# Designing a nanobody against a LytTR family regulator

The target is a LytTR family transcriptional regulator from Bacteroidales, possibly a single domain of it.

Target sequence: MKELIFSNSGTELLKIRPEDIIYIEADGNYCCMHLRGGFKQQLWFNRQRFISIISSQLRDEKPTFIVVGRSYIINMAYIFRINPVQSEVVLFDSAAPAQTSLHASQEALNRLKKEILAINQTKDYE

Starting nanobody, numbered sequentially rather than by an antibody scheme: QVQLQESGGGLVQSGGSLRLSCAASRNIRKFVEMGWYRQAPGNQRELVASIDVEGRIKYVDSVKGRFTISRDIAENTVYLQMNSLNPEDTAVYYCKGEGPGIAKGVDYWGKGTQVTVSS

Modelled complex:
Amino acid sequence: MKELIFSNSGTELLKIRPEDIIYIEADGNYCCMHLRGGFKQQLWFNRQRFISIISSQLRDEKPTFIVVGRSYIINMAYIFRINPVQSEVVLFDSAAPAQTSLHASQEALNRLKKEILAINQTKDYE
Amino acid sequence: QVQLQESGGGLVQSGGSLRLSCAASRNIRKFVEMGWYRQAPGNQRELVASIDVEGRIKYVDSVKGRFTISRDIAENTVYLQMNSLNPEDTAVYYCKGEGPGIAKGVDYWGKGTQVTVSS
């Protein structure tokens, strides 16, 4: 079982399983990490640092996380519905009482849809 | 290593036709988008035509109605049929494939094939 381990501030260390992270929401200099069950963890660094952490520590051939627009990094395992026309991506966490609906531009969601389709084309057929 | 190999370039008279081929070393459905770009001397490389993983197609305005992009998934090949060529189409034509990535996709380029249209 792989865990992410990183400093959140000068004195705080976080240890978290990737499967427990639903998405990261960025707000300029900082991020909010949304965990299974609705738990939230403030990150005291920007989104680019989180991308660096997952790129260096998760060396999987199939990515676990994907950047969506300027505001999000989403765990692909929780993506339930992508609707670019409605500017909506819906995440499903069976441990939470309600679905999470995120707003992103039509362009960002069209890109996300293409990324998912390409990532899941693992067979040489047609 | 992903490889893209172009063929079909050459010299043609104005009004003529050429068909370019781009053979990929991997399943072309693993690209978010594939396409053709061209670069004339002294100019920047510009998009000509692209086709995405869903089969949606884009063309630059100057080639609409004259050029047709297509693909053969079984052969892992993307084509550019170029009709009604004029001297302004003279350029090196490059095949591009864009793979998925966490923050930014990974670009793969062919070596290019020269297209020369004489008046």
């Amino acid at each position: 079982m792989k865990e992410l381990i990183f400093s959140n501030s000068g004195t705080e260390l976080l240890k978290i399983r990737p499967e427990d992270i639903i998405y990261i929401e960025a707000d300029g200099n900082y991020c909010c990490m949304h965990l299974r069950g609705g738990f939230k963890q403030q990150l005291w660094f920007n989104r680019q640092r989180f991308i660096s952490i997952i790129s260096s520590q998760l060396r999987d051939e199939k990515p676990t996380f994907i950047v969506v627009g300027r505001s999000y990094i989403i765990n692909m395992a929780y993506i339930f519905r992508i609707n670019p026309v409605q500017s909506e991506v819906v995440l499903f966490d069976s441990a939470a009482p309600a679905q999470t609906s995120l707003h992103a531009s039509q362009e960002a969601l069209n890109r996300l849809k293409k990324e998912i389709l390409a990532i899941n084309q693992t067979k040489d057929y047609e | 290593q992903v490889q893209l190999q172009e063929s079909g370039g050459g010299l043609v008279q104005s009004g003529g036709s050429l068909r370019l081929s781009c053979a990929a070393s991997r399943n072309i459905r693993k690209f978010v988008e594939m396409g053709w770009y061209r670069q004339a001397p002294g100019n920047q490389r510009e998009l000509v035509a692209s086709i995405d993983v869903e089969g949606r197609i884009k063309y630059v305005d100057s080639v609409k109605g004259r050029f047709t992009i297509s693909r053969d998934i079984a052969e892992n090949t993307v084509y550019l049929q170029m009709n009604s060529l004029n001297p302004e189409d003279t350029a090196v034509y490059y095949c591009k494939g864009e793979g998925p990535g966490i923050a930014k996709g990974v670009d793969y380029w062919g070596k290019g094939t020269q297209v020369t249209v004489s008046s």

Every structure and every effect on binding described here is computed, not measured.

## Trial 1

Q: What happens when we change phenylalanine 31 to asparagine in the nanobody's CDR1?

A: The substitution is predicted to destabilize the complex severely. Phe31 only grazes the target's Ala118, yet the variant cannot be placed reliably on the target. So faint a contact hardly explains the loss; the aromatic ring may instead support the loop's shape.

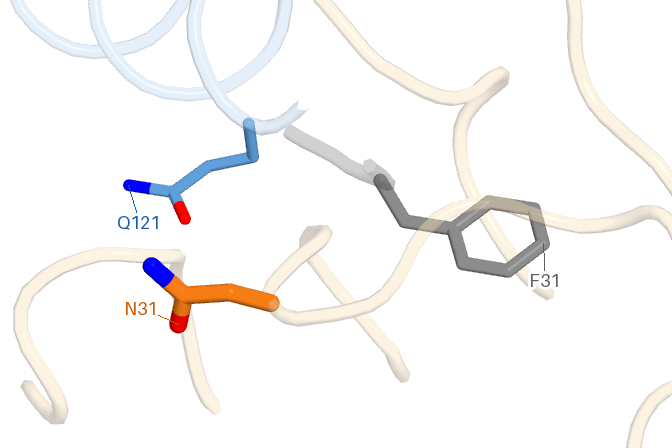
Phenylalanine 31 to asparagine near target Gln121, with the variant laid onto the earlier pose, the old side chain gray, the new one orange and the target's residues blue. Only one of the repeated predictions is pictured each time, with dashes for its possible hydrogen bonds; some don't hold up in repeat predictions, and the text doesn't count them.

## Trial 2

Q: The starting design is the current lead. How does it respond to isoleucine 57 to threonine in CDR2?

A: Predicted binding is reduced. Neither side chain holds a steady contact with the target. Elsewhere, the binder's Pro100 gains packing against target Glu115 and its Ile102 against target Ile51, while framework Ile73 loses target Glu126. These shifts offer no clear explanation.

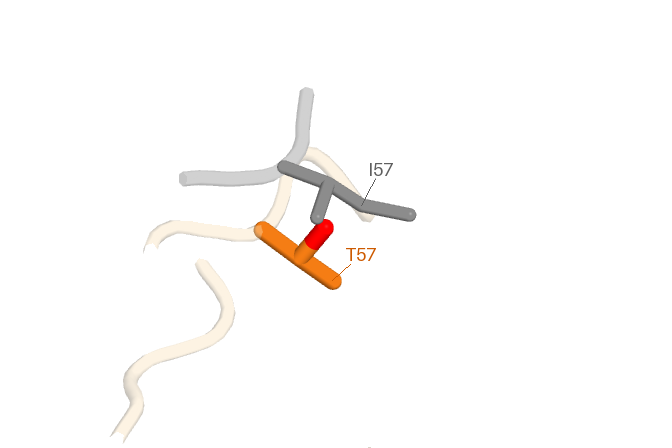
Isoleucine 57 to threonine, with no target residue close enough to draw.

## Trial 3

Q: What about alanine 103 to proline, in CDR3?

A: This is predicted to be very damaging, and no dependable pose emerges. Ala103 rests against Ile51 in a target helix, and its neighbor Ile102 makes a backbone hydrogen bond with Val67 in a target strand. Proline restricts the backbone and lacks an amide hydrogen, so it may distort this stretch.

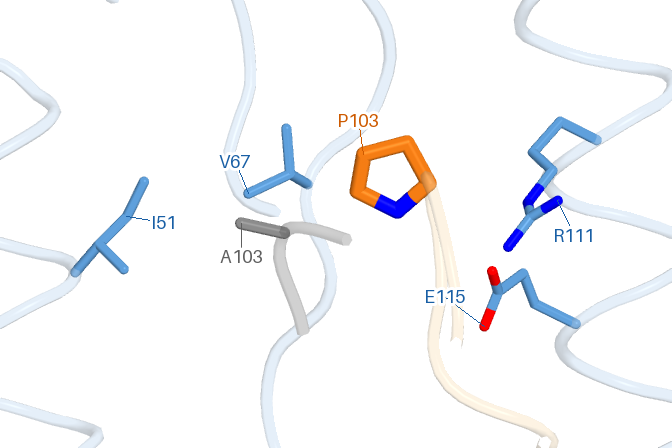
Alanine 103 to proline, with the variant laid onto the earlier pose, among target Ile51, Val67, Arg111 and Glu115.

## Trial 4

Q: How does glutamate 98 to methionine fare in CDR3?

A: It is predicted to destabilize the complex. Glu98 forms a salt bridge with the target's Arg111, whereas the methionine variant has no trustworthy placement. Methionine offers reach but no charge, which suggests that the pairing with arginine matters.

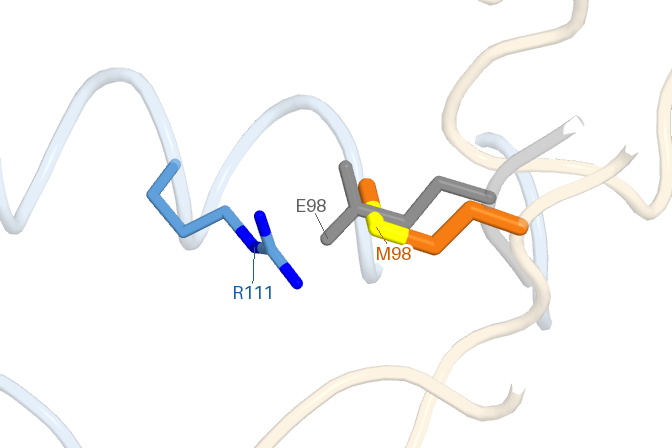
Glutamate 98 to methionine beside target Arg111.

## Trial 5

Q: Further along CDR3, what does glycine 101 to aspartate do?

A: Predicted binding falls, and the pose becomes uncertain. Gly101 lies in light contact with the target's Ile66 and Glu115. An aspartate could be repelled by that glutamate, or the loop may need a backbone shape that glycine adopts more easily.

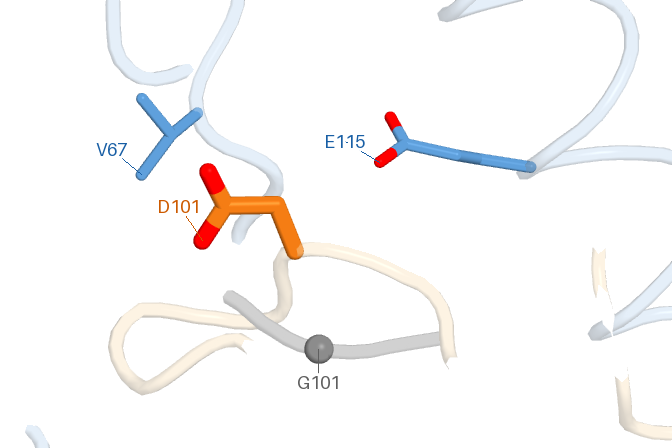
Glycine 101 to aspartate near target Val67 and Glu115.

## Trial 6

Q: Back in CDR2, what follows from glutamate 54 to tryptophan?

A: Predicted binding drops sharply. Glu54 makes a salt bridge with the target's Lys113 and leans on its Leu117; with tryptophan, no convincing arrangement is found. A large ring might suit leucine, but it cannot supply the negative charge that probably anchors this position.

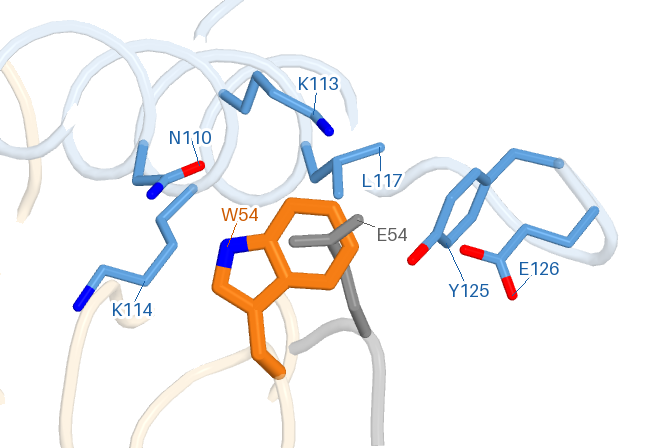
Glutamate 54 to tryptophan among target Asn110, Lys113, Lys114, Leu117, Tyr125 and Glu126.

## Trial 7

Q: Suppose we change proline 100 to alanine in CDR3. What then?

A: The complex is predicted to be strongly destabilized. Pro100 sits against Ala118 and Ile119 on a target helix, and the alanine variant settles into no reliable pose. Proline probably contributes both a compact nonpolar surface and a constrained backbone.

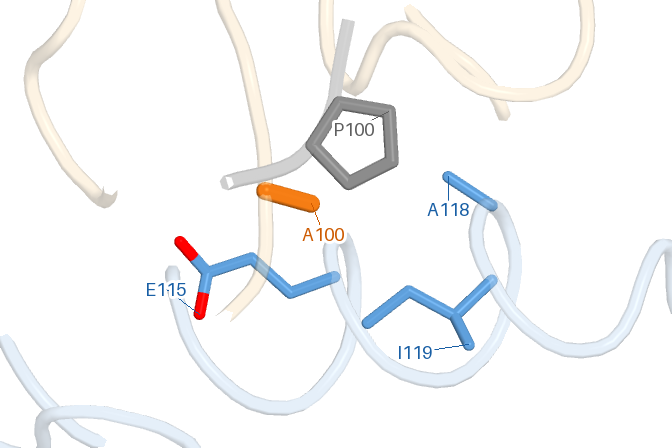
Proline 100 to alanine beside target Glu115, Ala118 and Ile119.

## Trial 8

Q: One position earlier in CDR3, what is the effect of glycine 99 to alanine?

A: The substitution is predicted to be advantageous, and this variant becomes the current lead. Neither residue touches the target steadily. The binder's Glu54 gains packing against target Lys114 and its Pro100 against target Glu115, while its Ile73 loses target Glu126.

Those last two shifts also accompanied the loss in trial 2, so they are a poor explanation. Alanine allows fewer backbone shapes than glycine and may help hold CDR3 ready for binding.

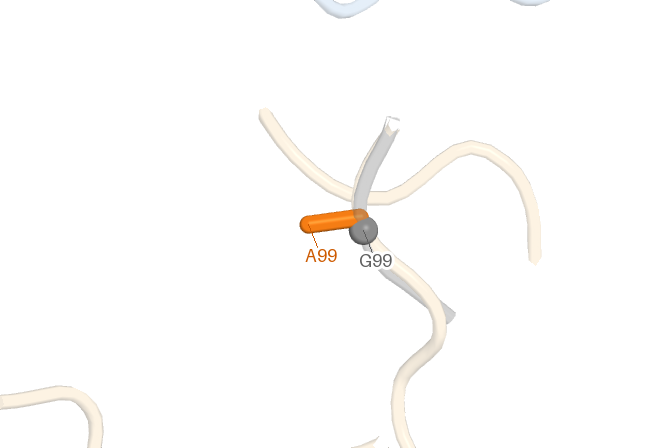
Glycine 99 to alanine, with no target residue near enough to show.

## Trial 9

Q: With Ala99 carried forward, how does valine 32 to tyrosine fare in CDR1?

A: Predicted binding is greatly reduced. Tyrosine keeps valine's packing against the target's Lys114 and Glu115 and adds a hydrogen bond to its Arg111. However, the binder's Glu98 loses its salt bridge to that arginine, its Lys30 loses target Gln121, and its Glu54 stops packing against target Lys114. The larger ring seems to gain one bond at its neighbors' expense.

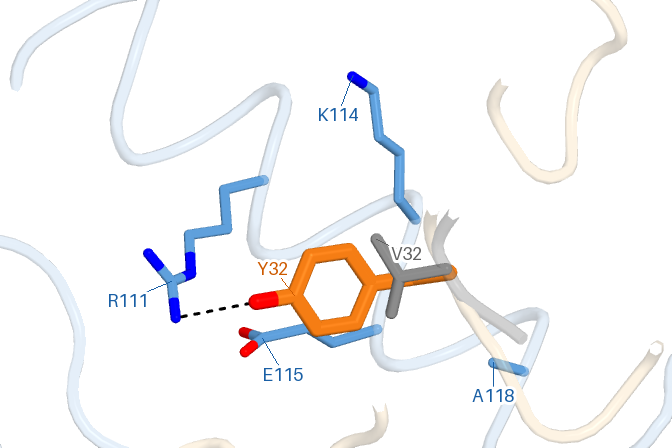
Valine 32 to tyrosine among target Arg111, Lys114, Glu115 and Ala118.

## Trial 10

Q: What does aspartate 52 to glutamate do in CDR2?

A: It is predicted to be damaging. Both acids pack against the target's Lys114 and form a salt bridge with it, so the contacts do not explain the difference. Glutamate's extra methylene may make the pairing more flexible or less well aligned.

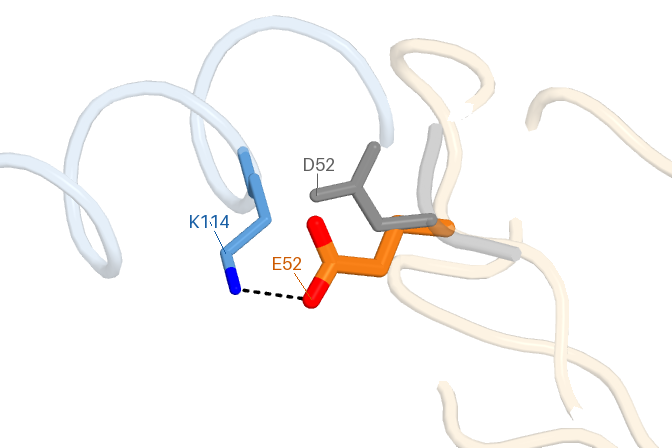
Aspartate 52 to glutamate beside target Lys114.

## Trial 11

Q: Returning to CDR2 position 54, what about glutamate 54 to alanine?

A: This is predicted to destabilize the complex markedly. In the current lead, Glu54 pairs with the target's Lys113 and packs against Lys114 and Leu117, though it also lies near the like charge of target Glu126. Alanine merely brushes target Leu117 and Tyr125. Any relief from repulsion appears outweighed by the lost salt bridge and packing.

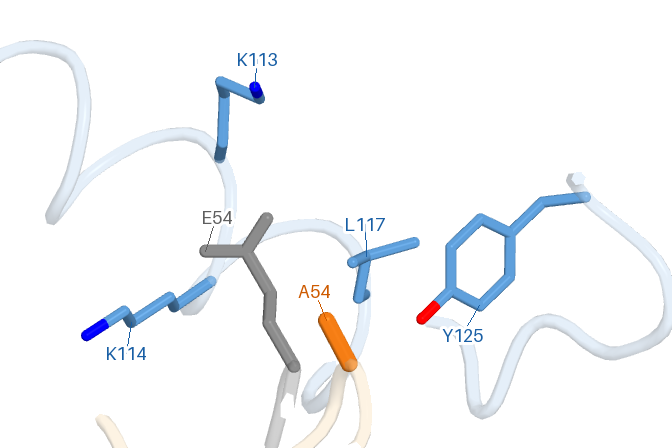
Glutamate 54 to alanine near target Lys113, Lys114, Leu117 and Tyr125.

## Trial 12

Q: In CDR3, how does proline 100 to leucine compare with the current lead?

A: Predicted binding is much weaker, with no credible pose. Pro100 now lies against the target's Glu115, Ala118 and Ile119. Leucine offers ample nonpolar surface but, like alanine, lacks the ring, pointing to proline's shape or backbone constraint as the important feature.

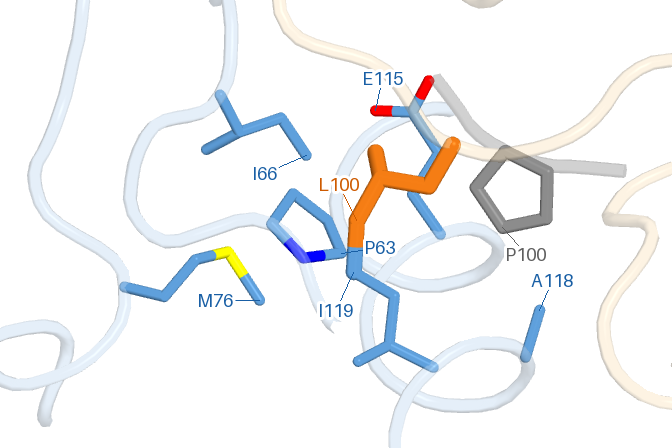
Proline 100 to leucine among target Pro63, Ile66, Met76, Glu115, Ala118 and Ile119.

## Trial 13

Q: And glutamate 54 to isoleucine, in CDR2?

A: It is predicted to be highly damaging, and the binder's placement is unresolved. Isoleucine could in principle pack against the target's Leu117, but it cannot form a salt bridge with target Lys113. Small, branched and aromatic replacements have all lost heavily, and their shared lack of charge is the simplest explanation.

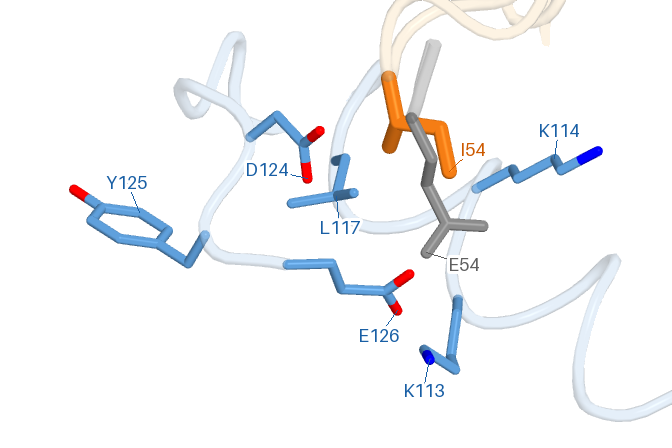
Glutamate 54 to isoleucine among target Lys113, Lys114, Leu117, Asp124, Tyr125 and Glu126.

## Trial 14

Q: What happens with proline 100 to tyrosine in CDR3?

A: Again the complex is predicted to be greatly destabilized. Proline's fit against the target's Glu115, Ala118 and Ile119 gives way to an uncertain pose. Because alanine also lost heavily, excess bulk cannot be the whole story; the loop seems to depend on proline's particular geometry.

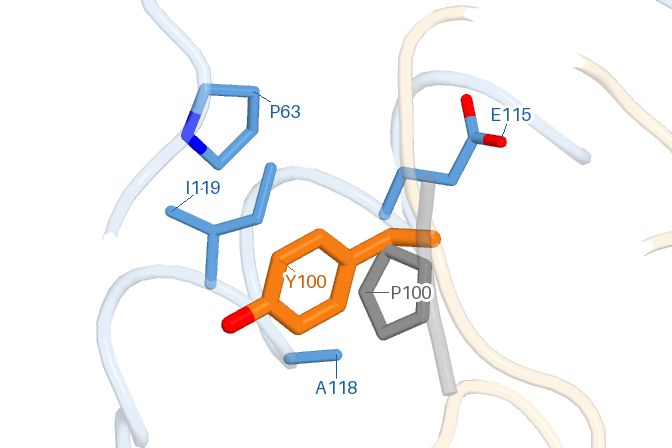
Proline 100 to tyrosine near target Pro63, Glu115, Ala118 and Ile119.

## Trial 15

Q: Later in CDR3, what comes of glycine 105 to lysine?

A: Predicted binding is reduced. Gly105 scarcely touches the target's Arg111, whereas lysine packs against it, and the binder's Val32 gains contact with it too. But this brings two positive charges together, and their repulsion may outweigh the added packing.

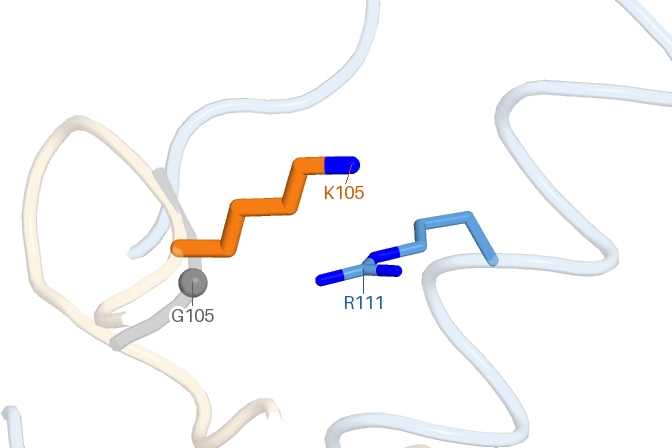
Glycine 105 to lysine beside target Arg111.

## Trial 16

Q: How does the complex respond to arginine 29 to tyrosine in CDR1?

A: The substitution is predicted to be severely damaging. Arg29 lies against Gln121 and Lys123 in a target loop. Tyrosine instead packs against target Thr122 and makes a backbone hydrogen bond with it, and the whole binder shifts.

The binder's Arg26 gains a salt bridge to target Glu61, its Ile28 packs against the same residue, and its Lys30 bonds backbone to backbone with target Ala118. Lost are the hydrogen bonds from binder Asn27 to target Gln121 and from binder Ile102 to target Val67. The new contacts apparently cannot make up for the original arrangement.

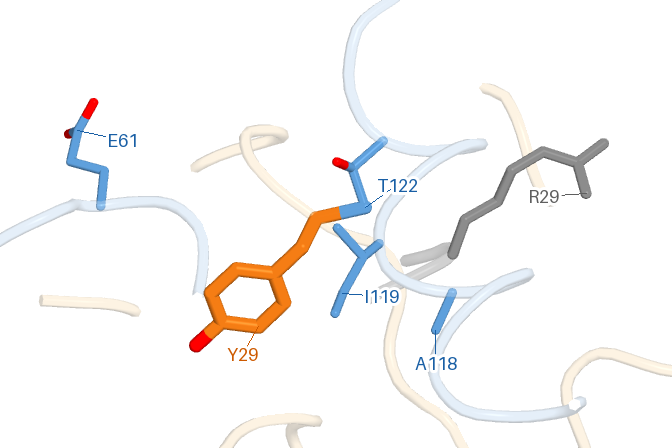
Arginine 29 to tyrosine, with the old binder laid onto the new pose, near target Glu61, Ala118, Ile119 and Thr122.

## Trial 17

Q: What is the effect of glutamate 98 to aspartate in CDR3?

A: Predicted binding declines. The salt bridge to the target's Arg111 survives, and the binder's Val32 gains packing against that arginine. However, binder Glu54 stops packing against target Lys114, and binder Arg56 comes near the like charge of target Lys113. The shorter acid may pull the interface out of alignment. Together with methionine, this suggests that both charge and reach matter.

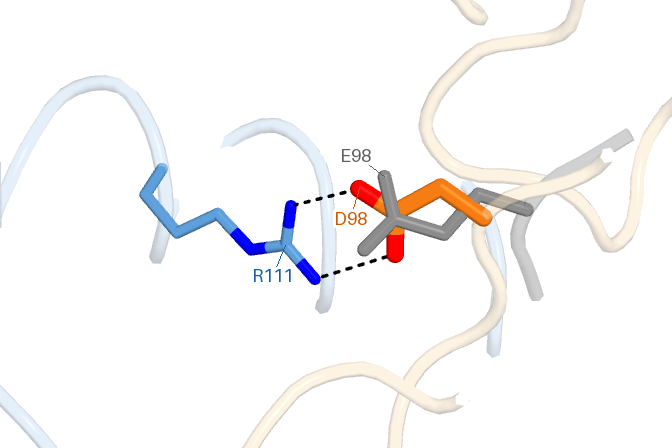
Glutamate 98 to aspartate beside target Arg111.

## Trial 18

Q: In CDR1, what does lysine 30 to methionine do?

A: It is predicted to stabilize the complex, and the variant becomes the current lead. Both side chains pack against the target's Gln121, so the contacts alone do not explain the gain. Methionine may provide similar packing without the cost of partly burying an unpaired charge.

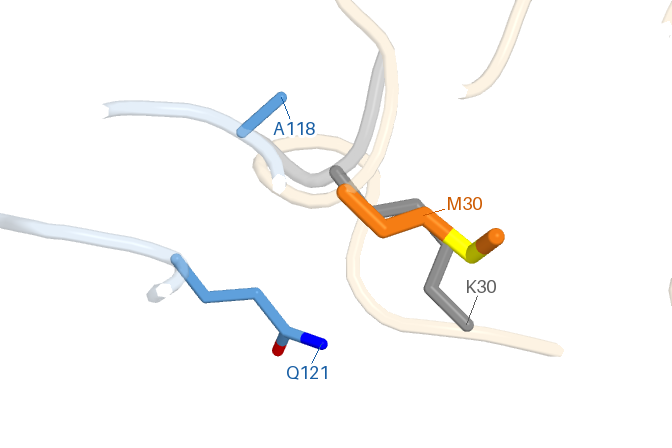
Lysine 30 to methionine near target Ala118 and Gln121.

## The final design

The best design carries glycine 99 to alanine and lysine 30 to methionine. Its predicted binding is far better than that of the starting nanobody, although the modelled interface is only moderately certain.

Final sequence: QVQLQESGGGLVQSGGSLRLSCAASRNIRMFVEMGWYRQAPGNQRELVASIDVEGRIKYVDSVKGRFTISRDIAENTVYLQMNSLNPEDTAVYYCKGEAPGIAKGVDYWGKGTQVTVSS

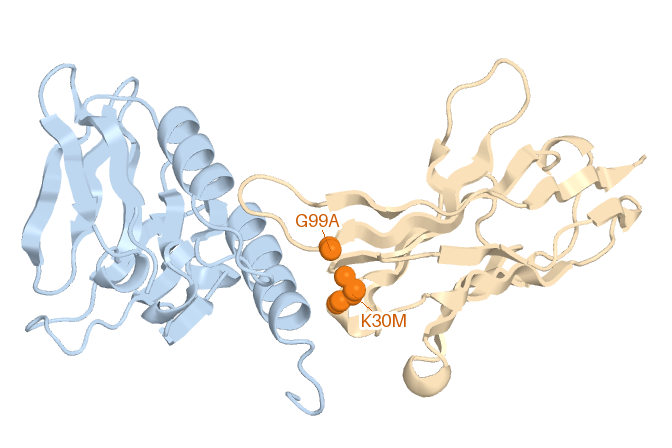
The whole final complex, with the target pale blue, the binder pale orange and the side chains that differ from the start as orange spheres.

## What this target wants from a binder

The predictions favor acids of the right length facing the target's basic helical surface: binder Glu98 for target Arg111, Glu54 for Lys113 and Asp52 for Lys114. Beside them, compact nonpolar side chains supply packing, with binder Val32 against target Lys114 and Glu115, and binder Val53 against target Lys114 and Leu117.

In CDR3, they favor Ala99, Pro100 against target Glu115, Ala118 and Ile119, and glycine at 101 and 105. Binder Ile102 bonds to the backbone of target Val67 and packs against target Ile54 and Ser55, while binder Ala103 meets target Ile51. In CDR1, Asn27, Arg29 and Met30 gather around target Gln121. Phe31 and CDR2's Ile57 are worth keeping despite little or no direct contact.

The predictions argue against neutralizing or resizing the acids, replacing Pro100, introducing proline at 103, putting tyrosine at 29 or 32, and placing like charges near target Arg111 or Glu115. They favor modest changes that preserve the pose over new contacts that disturb it.